The target is a cupin type-2 domain-containing protein.

Target sequence: MPKKLSDFPVHLGRGGLAATLPAFTGEMQWYEEYERLYPDDGAEGRLVSLHTFSSPWTMWEMHPKGHELVFCISGDLVLIRELPDGTEQRVALTAGDYAINPPGVWHTADVEGEASVVFITAGEGTCHRQRIPSDV

Starting nanobody, numbered sequentially rather than by an antibody scheme: QVQLQESGGGLVQAGGSLRLSCAGSGRTLGLLANAWFRQAPGKEREFVSSIFLKDGSTVYRDSVKGRFTIARDNAANAVYLQMNSLKPEDTAVYYCAAIAYFARGEYWGQGTQVTVSS

Structure prediction before any mutation:
Amino acid sequence: MPKKLSDFPVHLGRGGLAATLPAFTGEMQWYEEYERLYPDDGAEGRLVSLHTFSSPWTMWEMHPKGHELVFCISGDLVLIRELPDGTEQRVALTAGDYAINPPGVWHTADVEGEASVVFITAGEGTCHRQRIPSDV
Amino acid sequence: QVQLQESGGGLVQAGGSLRLSCAGSGRTLGLLANAWFRQAPGKEREFVSSIFLKDGSTVYRDSVKGRFTIARDNAANAVYLQMNSLKPEDTAVYYCAAIAYFARGEYWGQGTQVTVSS
């Protein structure tokens, strides 16, 4: 039976494993349960998810232990990265475009309409930081 | 489904104080953060303050630091914004938000008007 990726994310694990995960809630408890299911996969484990955005992100994210593929499947997304020197890199994505976030790179996004995006993330240890636009 | 309801807005003179409340219903305890945003007419919605649920840490927009205090009462499932030393530029509709992990869901209240007269 087919499943919607937006409802049931996928874990890609060692040995070519692909496994359907429980229904996505976005809560910390969901991520804690996911981490318990595949503890030995480490950085080889990747979370495949699909999300739709209609407004700018309110948080920065950083994945310390692996790369993240950001694949725009519809609409327009501007991926925003904080470089080590503190400057911003803006990467415009439209349908069919992708970008790869290296480990340790803080990133956020702007969306002016709607964008649907597939993420493939090595997400262990992900950190969040409040996004505060510059006053000047 | 998370639902949020703000209260406590109103008209106040410059230098005065207000306390905003945000009552949550639904599944609010597993989220990343609660936050306050505001929007003045003709302007984009802007961040005011947030509190992270895991460790209680707080973040403030520079222009409100020292004047505004965010707090959460887990027993009441409520978030508060104490606003002191109010200025006319604080006039806006204030929105309560609940923010999911990984920027994968944001829940917003309907807003409460704050008007600061000179």

All structures here are predicted, and every verdict on binding is computed from their interfaces rather than measured.

## Mutant 1: positions 101 and 103

The starting nanobody is the first baseline. In its CDR3, tyrosine 101 goes to tryptophan and alanine 103 to valine. Tyr101 lies against target Met28 and His128, while Ala103 touches target Trp57 and hydrogen-bonds through its backbone to Glu61.

Predicted binding is essentially unchanged, so the baseline stays. Trp101 meets target Met28 and Tyr31 and forms a backbone hydrogen bond with Gly26; Val103 rests on target Met59. The new contacts may simply offset the lost ones.

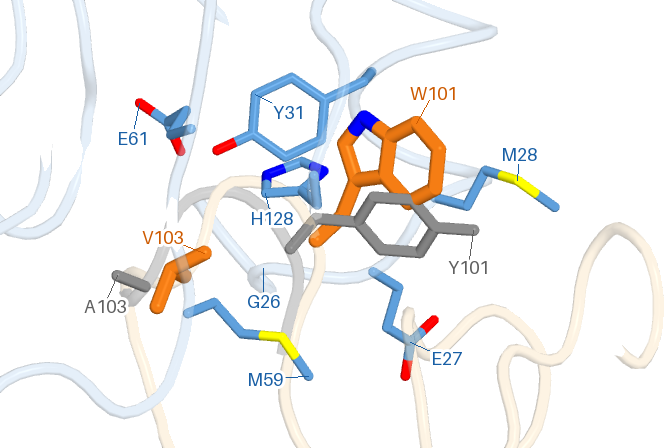
Tyrosine 101 to tryptophan and alanine 103 to valine near target Met28, Tyr31 and Met59, with old side chains gray, new ones orange and target residues blue. Only one of the repeated predictions is pictured each time, with dashes for its possible hydrogen bonds; some don't hold up in repeat predictions, and the text doesn't count them.

## Mutant 2: positions 31, 99, 103 and 104

The swaps are leucine 31 to arginine, isoleucine 99 to serine, alanine 103 to tyrosine and arginine 104 to serine. Leu31, in CDR1, has no consistent partner. Ile99 touches target Met59, and Ala103 target Trp57 and Glu61. Arg104 lies against target Phe24, His51 and Phe119 and forms a salt bridge with Glu61.

This mutant is far less likely to bind, by the model. It cannot be placed reliably, so its contacts are unknown. Losing the salt bridge is one plausible cause among several.

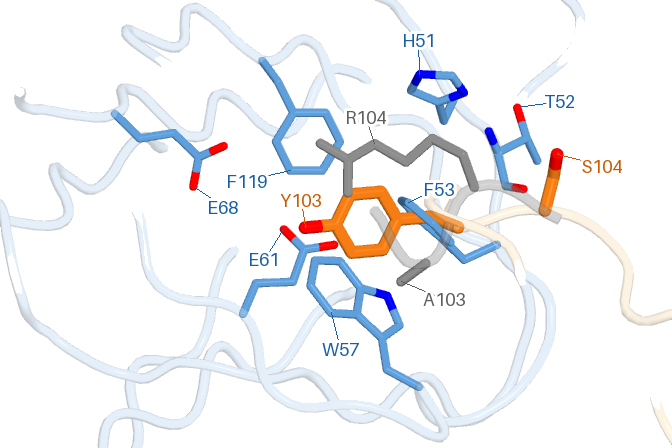
Arginine 104 to serine and alanine 103 to tyrosine, overlaid on the baseline pose near target His51, Trp57 and Glu61.

## Mutant 3: positions 52 and 104

Phenylalanine 52 goes to serine and arginine 104 to lysine. Phe52, in CDR2, covers target Met59 and Gln130, and Arg104 pairs with target Glu61.

Together the swaps are expected to reduce affinity. Lys104 stays against target His51 and Phe119 and forms salt bridges with both Glu61 and Glu68, but Ser52 has no lasting contact. Since the charge pairing survives, the missing aromatic ring is the likelier cause.

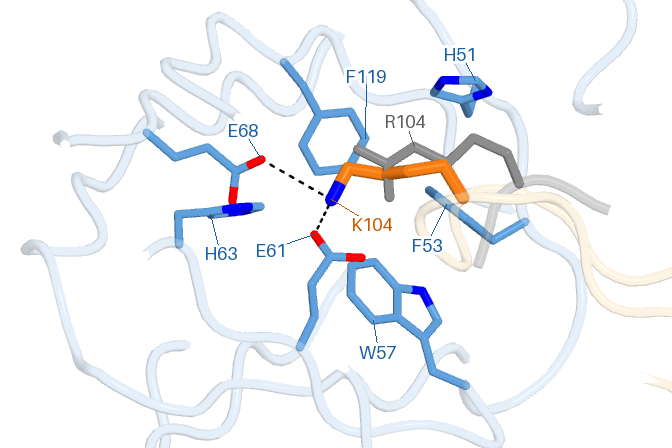
Arginine 104 to lysine among target His51, Glu61, Glu68 and Phe119.

## Mutant 4: positions 32 and 104

Leucine 32 changes to histidine and arginine 104 to leucine. Leu32, in CDR1, sits against target Met59 and His128; Arg104 supplies the positive charge opposite target Glu61.

Predicted binding is greatly reduced. His32 touches target Met28 and hydrogen-bonds to His128. Leu104 contacts target His51 and Phe53 but cannot form a salt bridge, which suggests that hydrophobic contact alone is insufficient here, although His32 may share the blame.

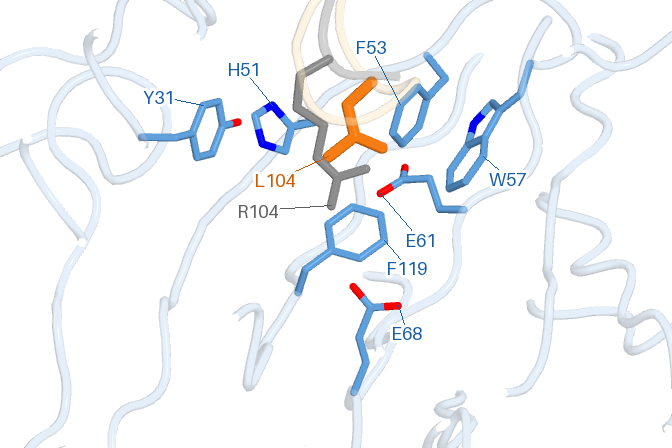
Arginine 104 to leucine beside target His51, Phe53 and Glu61.

## Mutant 5: positions 50 and 104

Serine 50 goes to tyrosine and arginine 104 to threonine. Ser50, in CDR2, hydrogen-bonds to target Gln130, while Arg104 reaches target Glu61 among aromatic rings.

The mutant scores far below the baseline, and the model settles on no trustworthy arrangement. Threonine is short and uncharged, and tyrosine may be too bulky for the serine's place; either could account for the drop.

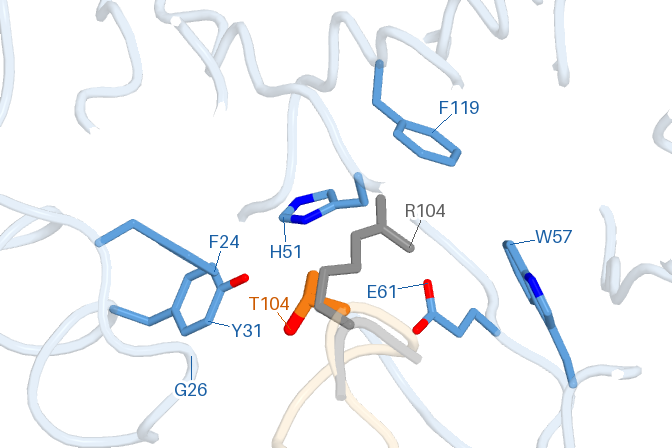
Arginine 104 to threonine with target Phe24, His51, Glu61 and Phe119.

## Mutant 6: positions 101 and 102

The swaps are tyrosine 101 to serine and phenylalanine 102 to leucine. Tyr101 touches target Met28 and His128. Phe102 sits among target Tyr31, Glu61, His63, Thr126 and His128, with a backbone hydrogen bond to the last.

The pair is predicted to be harmless, but brings no gain and is not kept. The nanobody shifts: Ser101 hydrogen-bonds to the backbone of target Gly26, and Leu102 meets target Trp57, Met59 and Glu61. Neither ring appears essential, perhaps because the loop can find other contacts.

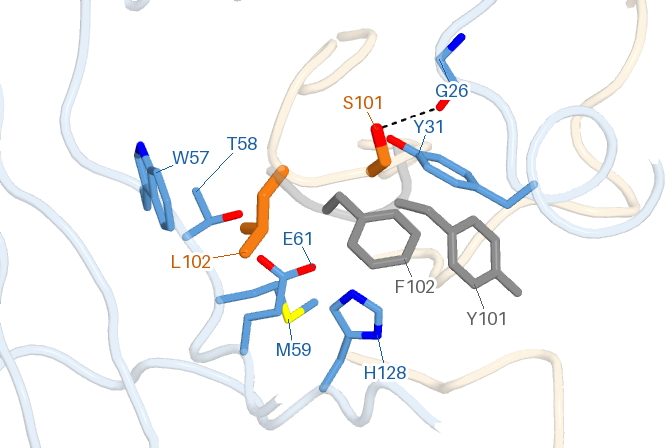
Phenylalanine 102 to leucine and tyrosine 101 to serine near target Gly26, Trp57 and Met59.

## Mutant 7: positions 102 and 104

Phenylalanine 102 goes to glycine and arginine 104 to lysine. Phe102 spans the target surface around Tyr31, His63 and His128, and Arg104 has target Glu61 as its only salt-bridge partner.

Predicted binding is improved, and this mutant becomes the baseline. Gly102 only grazes the target. Lys104 pairs with target Glu61 and Glu68, and framework Trp108 gains contact with target Thr58. The second salt bridge may help, as may glycine's flexibility. The same lysine appears in mutant 3, however, so it does not guarantee a gain.

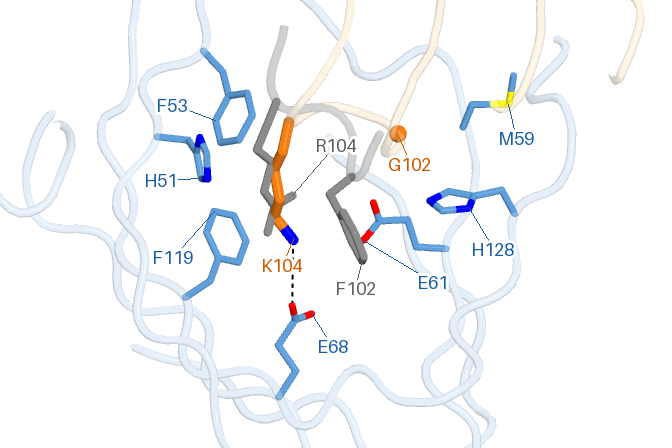
Arginine 104 to lysine and phenylalanine 102 to glycine with target Glu61, Glu68 and His128.

## Mutant 8: positions 32, 33, 99 and 101

Leucine 32 goes to phenylalanine, alanine 33 to valine, isoleucine 99 to methionine and tyrosine 101 to isoleucine. Leu32, Ile99 and, faintly, Ala33 touch target Met59; Tyr101 now rests on target Tyr31.

The combination is predicted to be very harmful. The nanobody repositions, with Phe32 on target Met28 and Tyr31, Val33 on Met59, Met99 on Thr58, and Ile101 on Tyr31 and His128. Binder Glu106 loses contacts with target Thr58. All the new residues are hydrophobic, so shape is probably the problem.

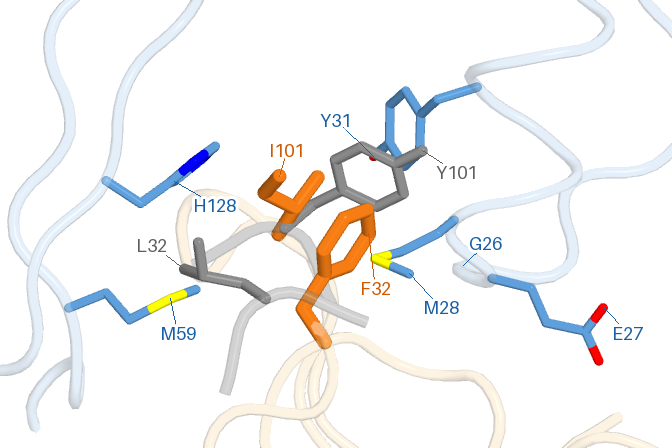
Tyrosine 101 to isoleucine and leucine 32 to phenylalanine near target Met28, Tyr31 and His128.

## Mutant 9: positions 32 and 50

Leucine 32 changes to isoleucine and serine 50 to aspartate. Leu32 contacts target Met59 and His128, and Ser50 hydrogen-bonds to target Gln130.

Expected affinity falls sharply. Ile32 trades target Met59 for Met28. Asp50 keeps the hydrogen bond, but framework Phe47 leaves target Gln130 and Ile132 for Pro133. Altered branching or an added charge may be enough to disturb neighbouring packing.

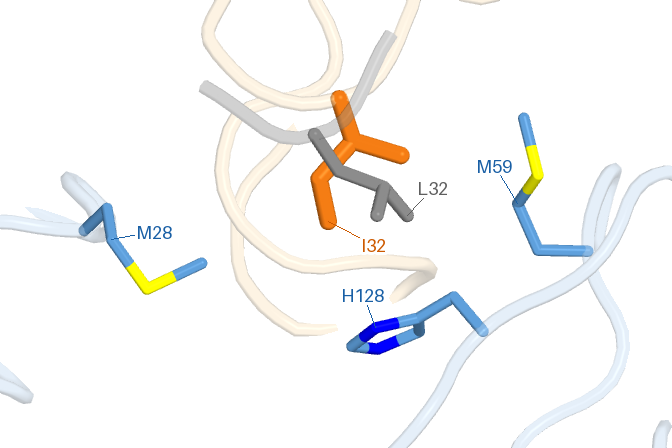
Leucine 32 to isoleucine beside target Met28, Met59 and His128.

## Mutant 10: positions 32, 59, 103 and 106

The swaps are leucine 32 to arginine, valine 59 to alanine, alanine 103 to leucine and glutamate 106 to methionine. Leu32 touches target Met59 and His128, Val59 target Gln130 and Ile132, and Ala103 target Phe53 and Trp57. Glu106 hydrogen-bonds to target Thr58.

By the model, binding is much less likely, and no dependable pose emerges. A charge beside target Met59 and the removal of the glutamate's hydrogen-bonding group are both plausible costs.

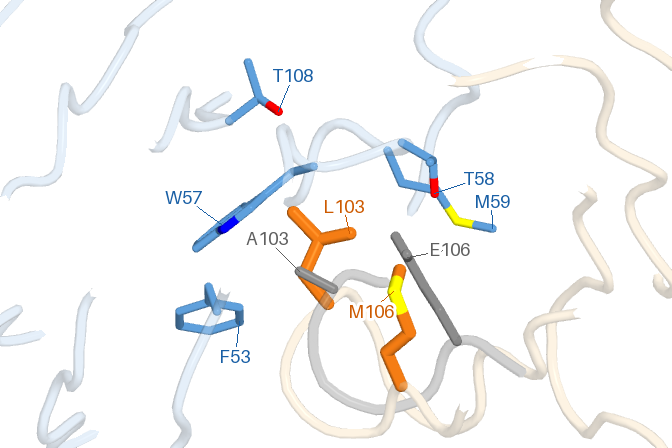
Alanine 103 to leucine and glutamate 106 to methionine with target Phe53, Trp57 and Thr58.

## Mutant 11: positions 30 and 52

Glycine 30 goes to alanine and phenylalanine 52 to leucine. Gly30, in CDR1, brushes target Met28, while Phe52 covers target Met59, Arg129 and Gln130.

This pair scores far below the baseline. Ala30 contacts target Met28 and Leu52 retains Met59 and Gln130, but the pose moves: binder Ile99 leaves target Met59, and Glu106 loses a hydrogen bond to target Thr58. The original fit may depend on glycine's backbone freedom, the flat ring, or both.

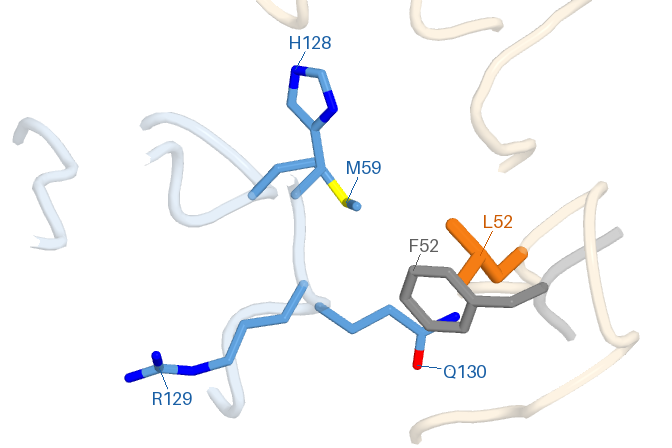
Phenylalanine 52 to leucine against target Met59, Arg129 and Gln130.

## Mutant 12: positions 29 and 99

Leucine 29 changes to arginine and isoleucine 99 to lysine. Leu29, in CDR1, lies against target Glu27, and Ile99 against target Met59.

The swaps are expected to reduce affinity greatly, and the placement is too uncertain to read contacts from. Arginine could in principle suit a neighbouring glutamate, so the more natural suspect is lysine's charge beside a hydrophobic methionine.

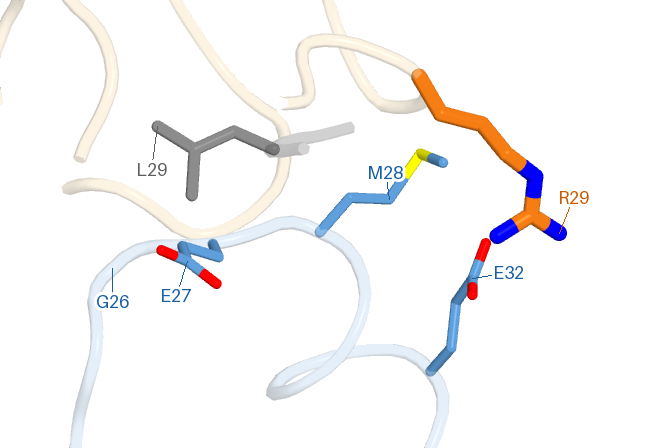
Leucine 29 to arginine, superimposed on the baseline pose near target Glu27, Met28 and Glu32.

## Mutant 13: positions 101 and 107

In CDR3, tyrosine 101 goes to serine and tyrosine 107 to phenylalanine. Tyr101 touches target Tyr31, and Tyr107 hydrogen-bonds to the backbone of target Gly26.

The pair is predicted to be helpful and is carried into a new baseline. Ser101 still touches target Tyr31, and Phe107 lies against target Gly26 and Glu27. The ring may settle better without its hydroxyl, though these contacts do not clearly explain the gain.

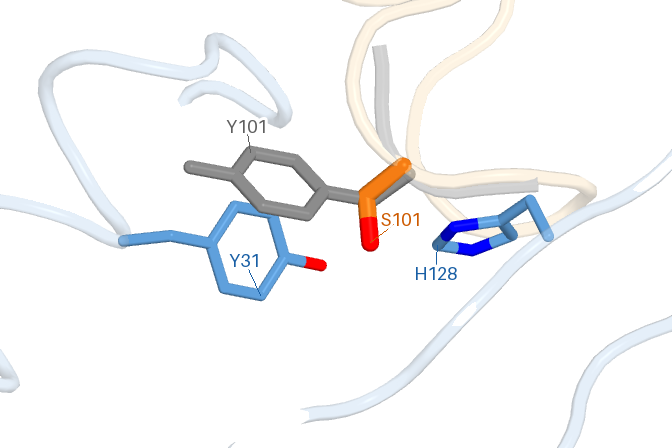
Tyrosine 101 to serine with target Tyr31 and His128.

## Mutant 14: positions 100, 101, 104 and 105

Alanine 100 goes to serine, serine 101 to tyrosine, lysine 104 to arginine and glycine 105 to leucine. Ala100 touches target Glu27, and Ser101 target Tyr31. Lys104 pairs with target Glu61 and Glu68, while Gly105 skims target Gly26.

The set is expected to enhance affinity and becomes the baseline. Ser100 meets target Gly26. Tyr101 contacts target Glu27, Met28 and Tyr31 and forms a backbone hydrogen bond with Gly26. Arg104 keeps both salt bridges, and Leu105 reaches target Phe24. Broader coverage of this target loop and the adjoining helix plausibly helps, but no single swap can be credited.

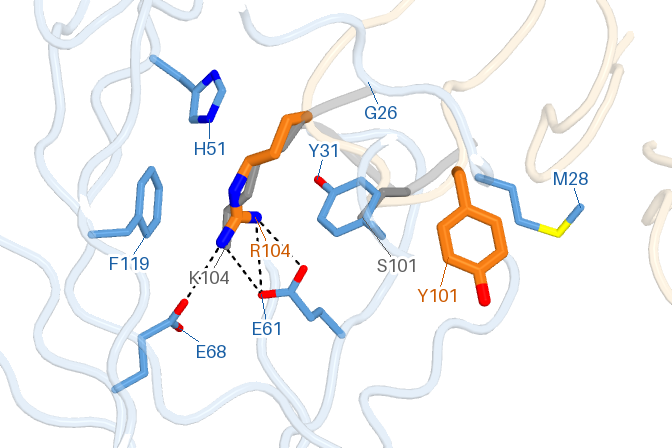
Lysine 104 to arginine and serine 101 to tyrosine among target Met28, Tyr31, Glu61 and Glu68.

## Mutant 15: positions 30 and 102

The swaps are glycine 30 to asparagine and glycine 102 to leucine. Both glycines hydrogen-bond through their backbones, Gly30 to target Met28 and Gly102 to target His128.

Predicted binding is sharply reduced. Asn30 loses its bond and only brushes target Glu27 and Met28. Leu102 keeps its bond and adds contact with target Tyr31 and Thr126. Since leucine at 102 is tolerated in mutant 6, albeit in another background, position 30 is the likelier source of trouble.

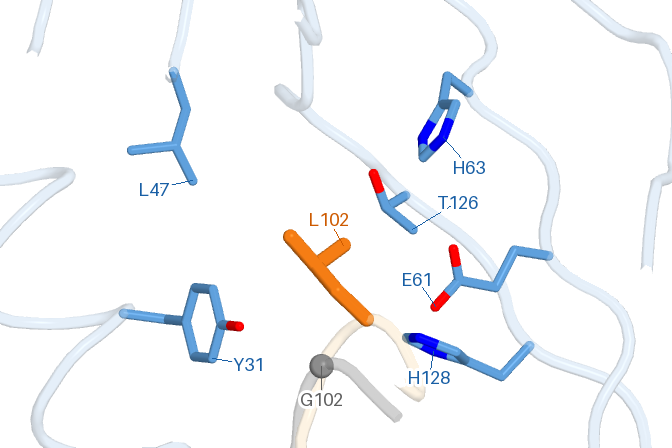
Glycine 102 to leucine near target Tyr31, Thr126 and His128.

## Mutant 16: positions 100 and 101

Serine 100 changes to aspartate and tyrosine 101 to histidine. Both old residues meet target Gly26, and Tyr101 also covers target Glu27, Met28 and Tyr31.

The mutant scores far below the baseline and yields no reliable complex. Aspartate may be repelled by target Glu27, and histidine may suit this patch poorly, although position 101 accepts both tryptophan and serine in earlier mutants.

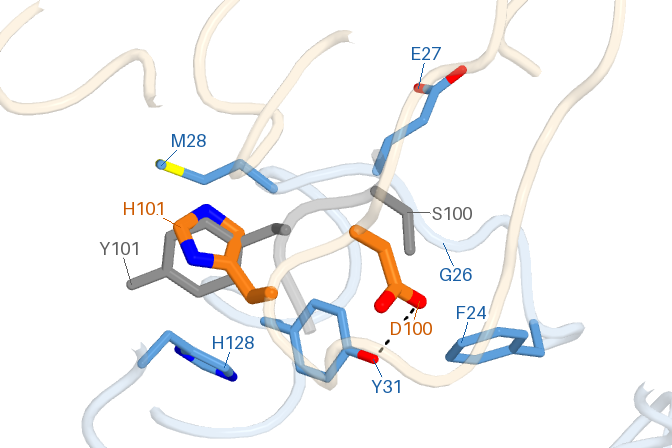
Tyrosine 101 to histidine and serine 100 to aspartate beside target Gly26, Glu27 and Tyr31.

## Mutant 17: positions 27, 52, 99 and 106

Arginine 27 goes to histidine, phenylalanine 52 to serine, isoleucine 99 to methionine and glutamate 106 to leucine. Binder Arg27, in CDR1, forms a salt bridge with target Glu27. Phe52 and Ile99 both touch target Met59, and Glu106 hydrogen-bonds to target Thr58.

These swaps are predicted to be severely harmful, and the model cannot position the nanobody with confidence. Disturbing a charge pair, hydrophobic packing and hydrogen bonds together probably removes too much support.

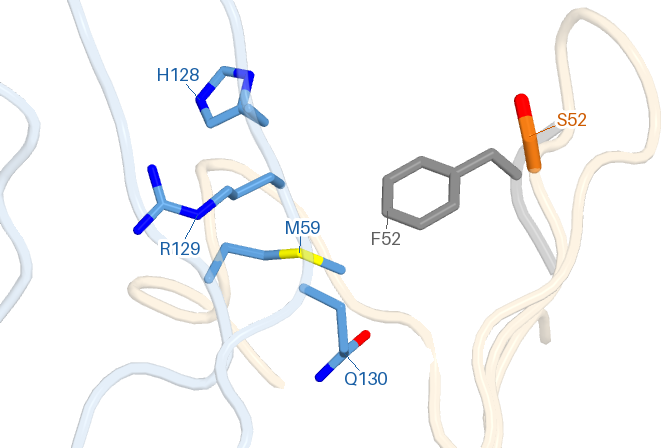
Phenylalanine 52 to serine, placed on the baseline pose near target Met59, Arg129 and Gln130.

## Mutant 18: positions 103 and 104

Alanine 103 goes to serine and arginine 104 to asparagine. Ala103 touches target Met59 and His128; Arg104 lies along target His51 and Phe119 and pairs with Glu61 and Glu68.

The result is far less likely to bind, by the model. In a shifted pose, both new residues hydrogen-bond to target Glu61, but the salt bridges are gone. Binder Phe47 and Ile99 also lose their usual partners. A short, neutral hydrogen-bond donor seems a poor substitute for a long, charged one.

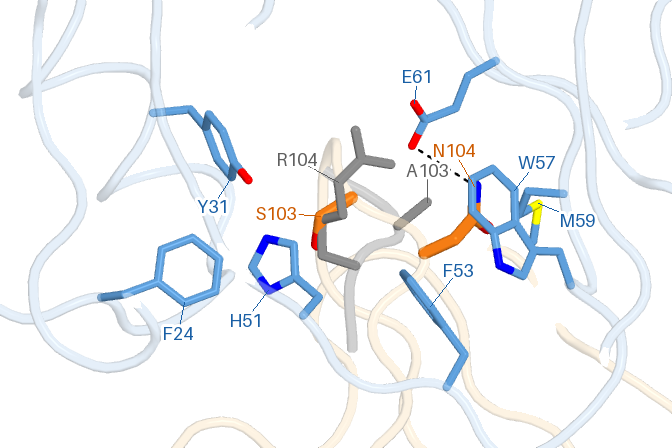
Arginine 104 to asparagine and alanine 103 to serine with target His51, Trp57, Met59 and Glu61.

## What this target wants from a binder

The best design is mutant 14, which is predicted to bind far better than the start. Its net swaps all lie in CDR3: alanine 100 to serine, phenylalanine 102 to glycine, glycine 105 to leucine and tyrosine 107 to phenylalanine.

Final sequence: QVQLQESGGGLVQAGGSLRLSCAGSGRTLGLLANAWFRQAPGKEREFVSSIFLKDGSTVYRDSVKGRFTIARDNAANAVYLQMNSLKPEDTAVYYCAAISYGARLEFWGQGTQVTVSS

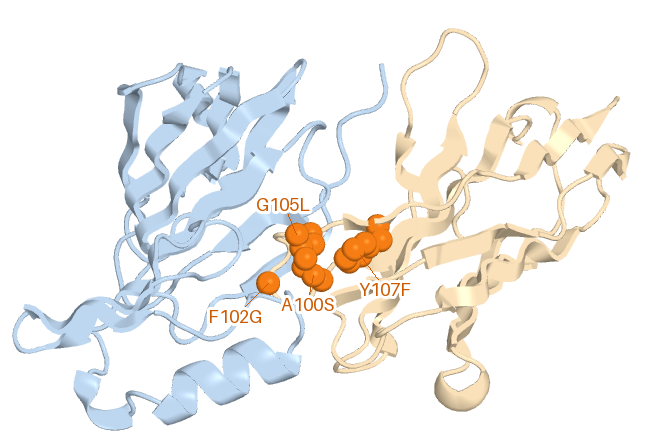
The whole final complex, with the target pale blue, the binder pale orange and the side chains that differ from the start as orange spheres.

Every mutant combines swaps, so preferences at single positions are inferences. Most clearly, the predictions favor a long, positive side chain at binder position 104. Arginine or lysine can lie along target His51 and Phe119 and reach Glu61 and Glu68, and every mutant with a neutral residue here scores far lower.

They also favor keeping the hydrophobic Leu32, Phe52 and Ile99 around target Met59, and Phe47, Val59 and the small, polar Ser50 around target Gln130. Binder Gly30 offers a backbone hydrogen bond to target Met28, and Glu106 hydrogen-bonds to target Thr58. Binder Arg27 and Arg61 add salt bridges to target Glu27 and Asp135, respectively.

The room for change lies in CDR3, where the favored combination has small residues at 100, 102 and 103, tyrosine at the fairly tolerant 101, leucine at 105 against target Phe24, and phenylalanine at 107. The predictions argue against replacing Gly30 or Glu106, adding negative charge at 50 or 100, and reshaping or charging the cluster around target Met59, where even mutants with conservative swaps fare poorly.